Q: The target is a DUF1905 domain-containing protein from Alphaproteobacteria, with this sequence: MTGTYRFASTIWRYPGEAAWRFVTLPEPISREIQLFHPRRAGFGSVKVTAAIGGSEWRTSLFPDKKTGRYLLPIKADVRKKEHLEDGAELEVSLVVPCD

The starting nanobody is: EVQLVESGGGLVQPGGSLRLSCAASGRTFSSYNMAWFRQAPGQEREFVAGISSDGSRTLYADSVRGRFTNSRDNSKNTLYLQMNSLRAEDTAVYYCAANDLDFTSGVSHQFFWEYWGQGTLVTVSS

Predicted complex (target, then binder):
């Protein structure tokens, strides 16, 4: 079952020296993905196609065990193209492919 | 989807050398960062070495810096780990891994690696 999700979120910087940037998915969307999209890779990641502004790319959601919510990484080339800084609010579209 | 298969493990004496290979098949190898991790019995899987998708950046765990060299050949879809001056504490199952995140110091965290091989055993003993 293919899932399509849209939400607003804020870019945040992963703590420490990693320099990664993420948005956190809303809890209801994270819960729905956990229930209806059981395919996993690595340490529980979920493959998605993400879209922000004029950018669309394949990536993965990573589970945050402390919150039960998924993290979506926002790569440097997407942030540059879409002019996204830390703390930026943005609308995200996700497509989660069928099992 | 990418599949990863490690090879080259074996038994070696302290001070010896081994070269590990990781063959990748499936989606384009050149779009992935690659890394080696290792796991000794009873221990957590630990980062050994990482290399960016174009090969321009490398990172090493302090315990292997100067002894191990991580490299890749994108034309052959293969990742290599040259291990020199091997020590008993290098004994472990060695895994290759791939991801398509930004290549940063955070690549040392096993959680953010999407694809993993099945591992190859390296034993360093006399």
């Amino acid at each position: 079952m293919t899932g399509t999700y849209r939400f607003a979120s804020t870019i945040w910087r992963y703590p420490g020296e990693a320099a990664w940037r993420f948005v956190t998915l809303p809890e209801p969307i994270s819960r729905e993905i956990q229930l209806f999209h059981p395919r996993r890779a690595g340490f529980g990641s979920v493959k998605v196609t993400a879209a922000i502004g004029g950018s669309e790319w394949r990536t993965s959601l990573f589970p945050d065990k402390k919150t039960g919510r998924y993290l979506l990484p926002i790569k440097a080339d997407v942030r540059k193209k879409e002019h996204l800084e830390d703390g930026a609010e943005l609308e995200v579209s996700l497509v989660v492919p069928c099992d | 989807e990418v599949q990863l298969v490690e090879s080259g493990g074996g038994l070696v004496q302290p001070g010896g050398s081994l070269r590990l290979s990781c063959a990748a098949s499936g989606r384009t190898f050149s779009s992935y960062n690659m890394a080696w991790f290792r796991q000794a019995p009873g221990q957590e899987r630990e980062f050994v070495a990482g290399i960016s998708s174009d090969g321009s950046r490398t990172l090493y765990a302090d315990s292997v810096r100067g002894r191990f060299t991580n490299s890749r050949d994108n034309s052959k879809n293969t990742l290599y780990l040259q291990m020199n001056s091997l020590r008993a504490e290098d004994t472990a199952v060695y895994y290759c891994a791939a991801n398509d995140l930004d290549f940063t110091s955070g690549v040392s965290h096993q959680f953010f690696w999407e694809y993993w091989g099945q591992g190859t055993l390296v034993t360093v003993s006399s």

A: All structures and binding effects here are computed, and none has been measured.

Q: What does the nanobody edit D102S do, numbering straight along each chain?

A: Computed binding goes down sharply. Binder D102, in CDR3, forms a salt bridge with target R79, lies against K75 and A76, and hydrogen-bonds to the A76 backbone. The mutant has no reliable pose, probably because short, neutral serine cannot replace the carboxylate in this positively charged spot.

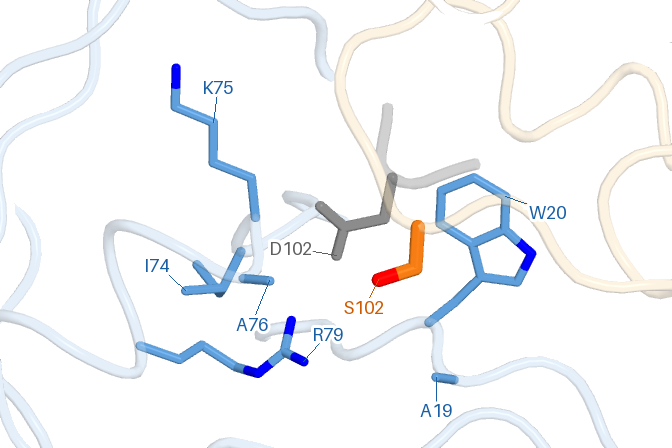
D102S near target K75, A76 and R79, with the old side chain gray, the new one orange and target residues blue. Here and below, any dashes link polar atoms that lie close in one sampled model; some don't hold up in repeat predictions, and the text doesn't count them.

Q: How about F112V?

A: It badly underperforms the starting design in silico. Binder F112, also in CDR3, nestles among target Y14, W20, F22 and F62. Valine is hydrophobic too, but likely too small to fill this aromatic pocket, and no convincing complex emerges.

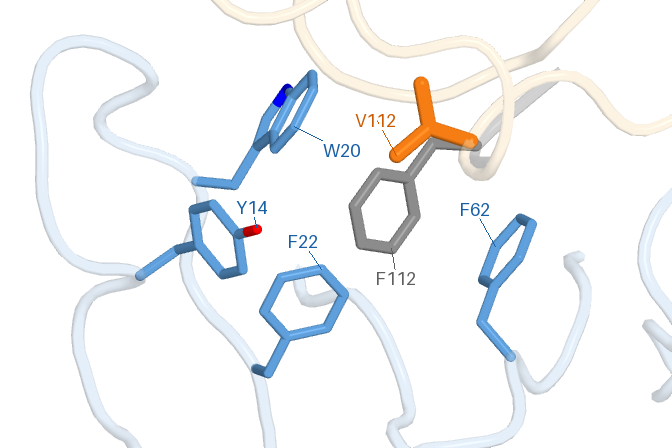
F112V among target Y14, W20, F22 and F62.

Q: What happens with L101G?

A: Computed binding goes far down. The CDR3 leucine rests on target W20, F62 and P73, whereas the mutant's placement is uncertain. Glycine removes that nonpolar side chain and may also loosen the loop.

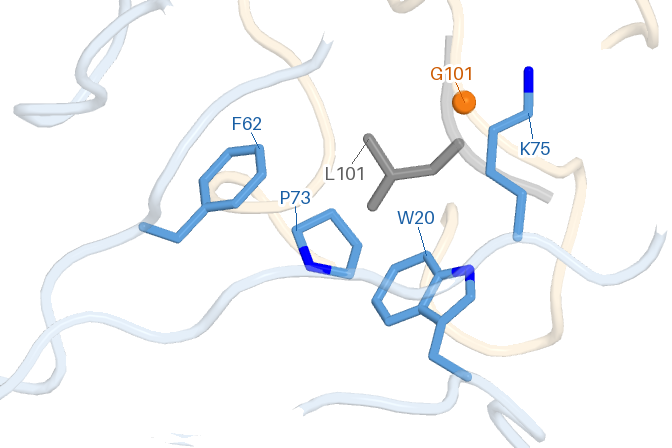
L101G laid onto the earlier pose, near target W20, F62 and P73.

Q: And L101F at the same position?

A: This mutant also underperforms by a wide margin in silico, with no dependable pose. Since both shrinking and enlarging the side chain hurt, the space by target W20, F62 and P73 seems to need leucine's size and shape.

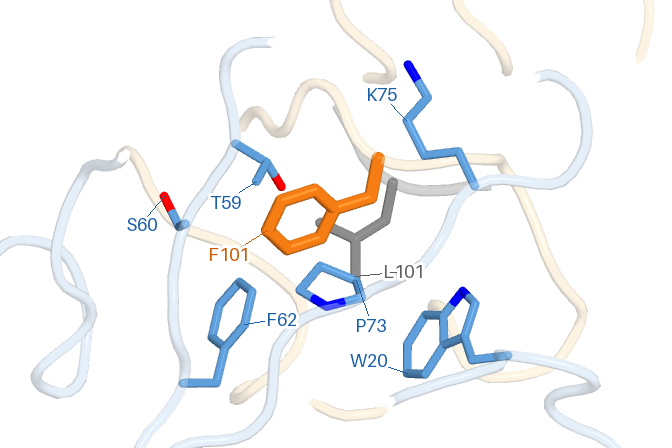
L101F laid onto the earlier pose, near target W20, F62 and P73.

Q: What comes of Q110W?

A: Computed binding is about unchanged. Glutamine and tryptophan both lie against target F43 from this CDR3 position, so the large ring is tolerated but finds no new partner. The starting nanobody remains the best design so far.

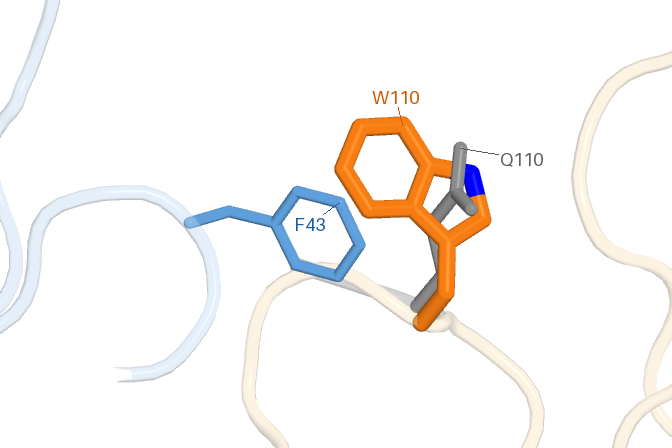
Q110W beside target F43.

Q: What about F111Y together with F112R?

A: Computed binding goes down steeply. Binder F111 sits against target F43, F62 and P63, next to F112 in its aromatic pocket. The edits bring a hydroxyl and a charge to these nonpolar surfaces, and the mutant cannot be placed reliably. Burying arginine is plausibly costly, but the two effects cannot be separated.

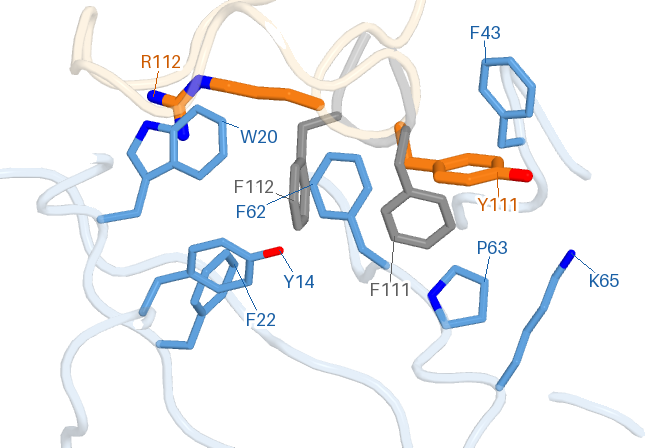
F111Y and F112R laid onto the earlier pose, near target Y14, W20, F22, F43 and F62.

Q: How does G106Y with F111I fare?

A: The pair heavily underperforms in silico. Binder G106, in CDR3, only grazes target A18 and W20, and tyrosine may crowd the loop there. Isoleucine meanwhile removes the ring that meets target F43, F62 and P63. Either edit could account for the lack of a trustworthy pose.

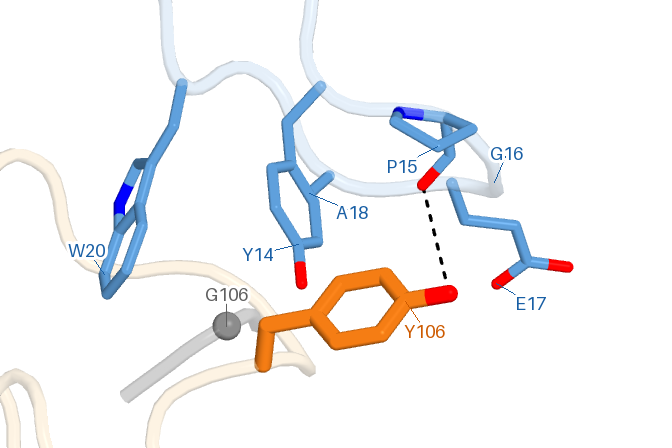
G106Y near target E17, A18 and W20.

Q: And G106W alone?

A: Computed binding goes down a long way, and the pose is again uncertain. Although glycine makes little contact with target A18 and W20, a bulky replacement is enough to do harm. The loop may need glycine's small size or its backbone freedom.

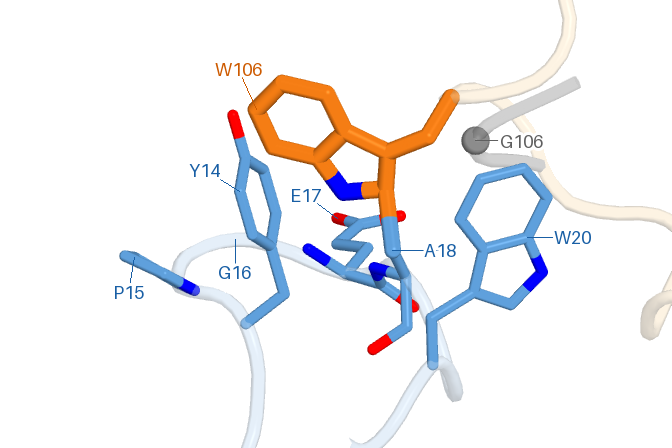
G106W near target Y14, A18 and W20.

Q: What does Q110M do?

A: It outperforms the starting design in silico and is carried forward. Methionine lies against target F43, as glutamine does. A flexible, nonpolar chain may suit that ring better than an amide or a rigid tryptophan, though the contacts alone do not distinguish them.

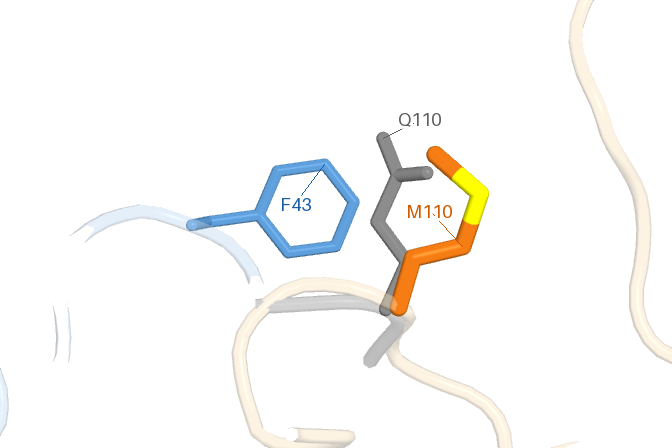
Q110M beside target F43.

Q: What about adding S31T and E114V?

A: Computed binding goes up, and both edits join Q110M in the best design so far. Binder position 31, in CDR1, has no lasting target contact before or after. In CDR3, V114 gives up glutamate's hydrogen bonds to target S45 and S60, but keeps the backbone hydrogen bond with G42 and the contact with F62. A nonpolar side chain may be more comfortable beside F62, but neither edit is tested alone.

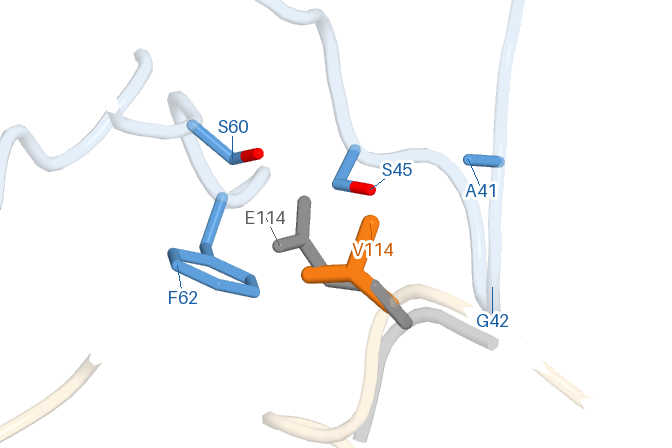
E114V near target G42, S45, S60 and F62.

Q: How does L101G with Y115E turn out?

A: It greatly underperforms the best design so far in silico. Binder Y115, in CDR3, only brushes target K47, and glutamate might in principle pair with that lysine, but no credible pose appears. L101G, which strips the contacts with target W20, F62 and P73, is already damaging alone, so this says little about Y115E.

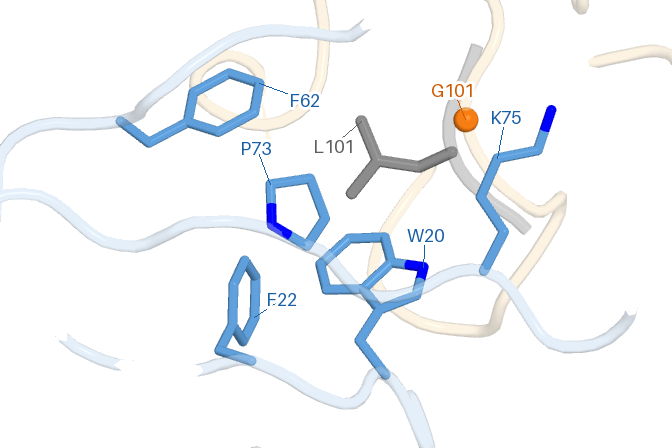
L101G laid onto the earlier pose, near target W20, F62 and P73.

Q: And V107K with Y115H?

A: Computed binding goes down markedly. Binder H115 gains a hydrogen bond to target K47, but K107 loses valine's light touch on target W20. Nearby in CDR3, T104 loses its hydrogen bonds to target W20 and the A18 backbone, and S105 loses its bond to the E17 backbone. This suggests a disturbed loop, though either edit could be responsible.

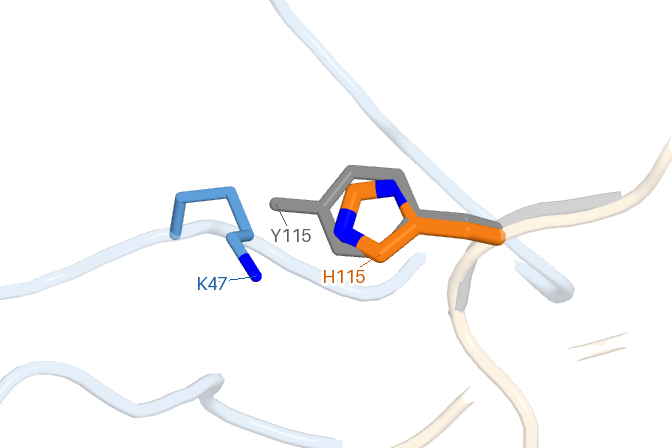
Y115H beside target K47.

Q: What is the result of M110L with F111V?

A: The mutant underperforms in silico. Binder L110 still lies against target F43, but V111 only skims F43 and F62, where phenylalanine rests firmly on both and reaches P63. The lost ring is the likelier cause, though the leucine may contribute.

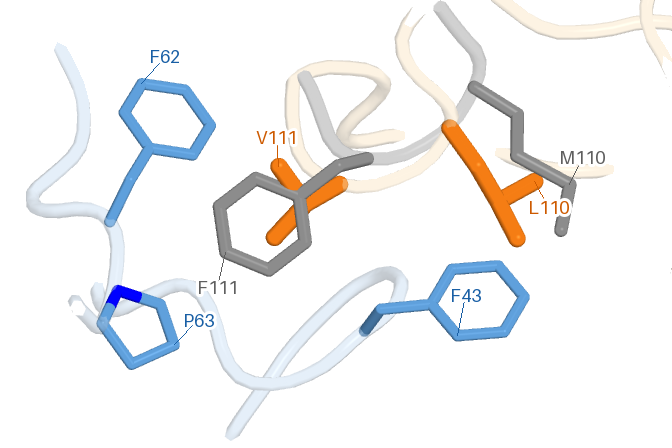
M110L and F111V near target F43, F62 and P63.

Q: What happens with F112W?

A: Computed binding goes up, making this the best design so far. Tryptophan meets the same target residues, Y14, W20, F22 and F62, and presumably fills their pocket more fully, which fits the loss seen with small valine. The gain comes even though binder S105 loses its hydrogen bond to the target E17 backbone.

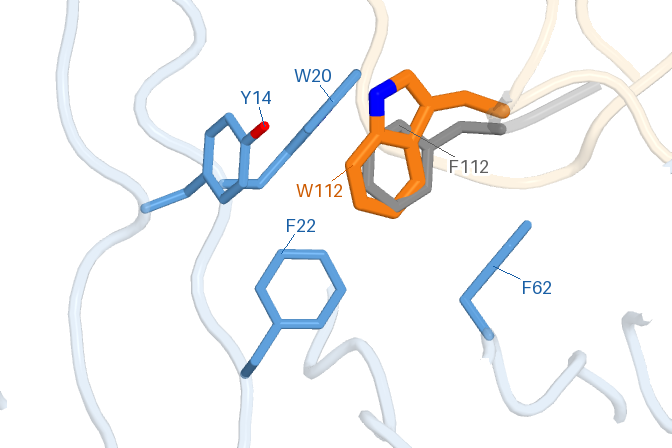
F112W among target Y14, W20, F22 and F62.

Q: How about D100N?

A: In silico, it underperforms severely and lacks a reliable pose. Binder D100, in CDR3, makes only glancing contact with target R58, T59 and K75, which does not explain so large a drop. Its negative charge may complement those basic neighbours or help shape the loop.

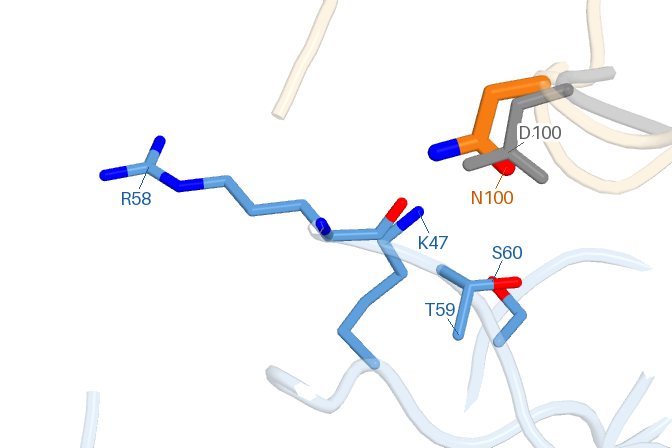
D100N laid onto the earlier pose, near target K47, R58 and T59.

Q: And L101T with Y115I?

A: Computed binding goes down drastically, with no settled pose. Threonine is shorter and more polar than the leucine facing target W20, F62 and P73. Isoleucine cannot make the hydrogen bond that binder Y115 now forms while lying along target K47. The other edits at 101 cast suspicion on L101T, but both changes may matter.

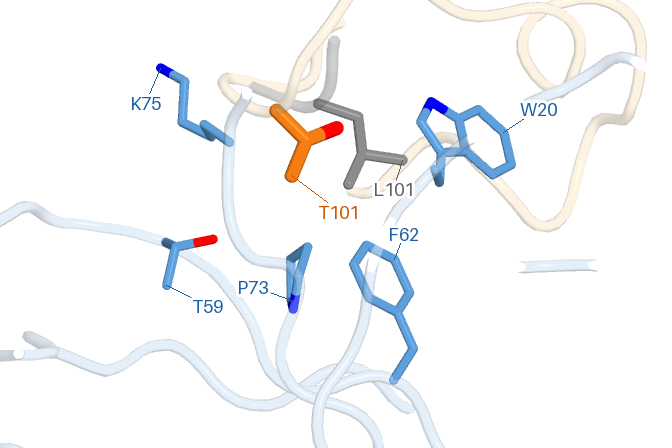
L101T laid onto the earlier pose, near target W20, F62 and P73.

Q: Which design is best overall?

A: The one carrying S31T, Q110M, F112W and E114V. It far outperforms the start in silico, and its interface is predicted with confidence. Its sequence is: EVQLVESGGGLVQPGGSLRLSCAASGRTFSTYNMAWFRQAPGQEREFVAGISSDGSRTLYADSVRGRFTNSRDNSKNTLYLQMNSLRAEDTAVYYCAANDLDFTSGVSHMFWWVYWGQGTLVTVSS

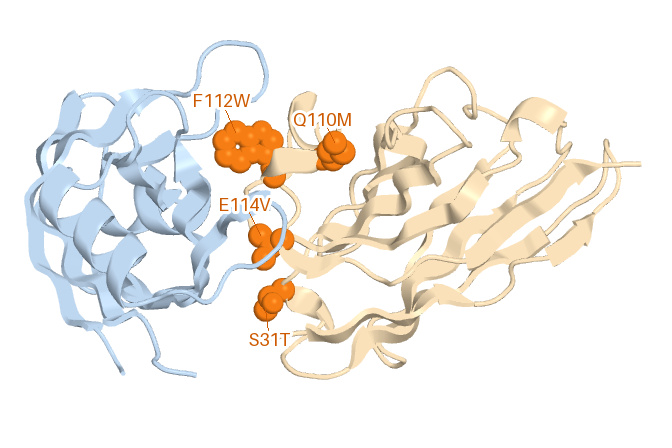
The final complex, with the target pale blue, the binder pale orange and side chains that differ from the start as orange spheres.

Q: What does this target want from a binder?

A: The predictions favor a CDR3 that covers the target's aromatic surface with closely fitting nonpolar side chains. That means leucine at binder 101 against target W20, F62 and P73, phenylalanine at 111 against F43, F62 and P63, and a large aromatic, preferably tryptophan, at 112 among Y14, W20, F22 and F62. Methionine is preferred at 110 beside target F43, and valine at 114 can keep the backbone bond to target G42.

Around this core, they favor aspartate at binder 102 for target R79 and aspartate at 100 near the target's basic residues. The best design also retains T104's hydrogen bonds to target A18 and W20, and Y115 against target K47.

The changes to avoid, on these predictions, are neutralizing either aspartate, resizing L101, shrinking the ring at 112 and adding bulk at G106. Replacing F111 or Y115, or placing a positive charge at 107 or 112, also looks risky, though that evidence comes only from paired edits.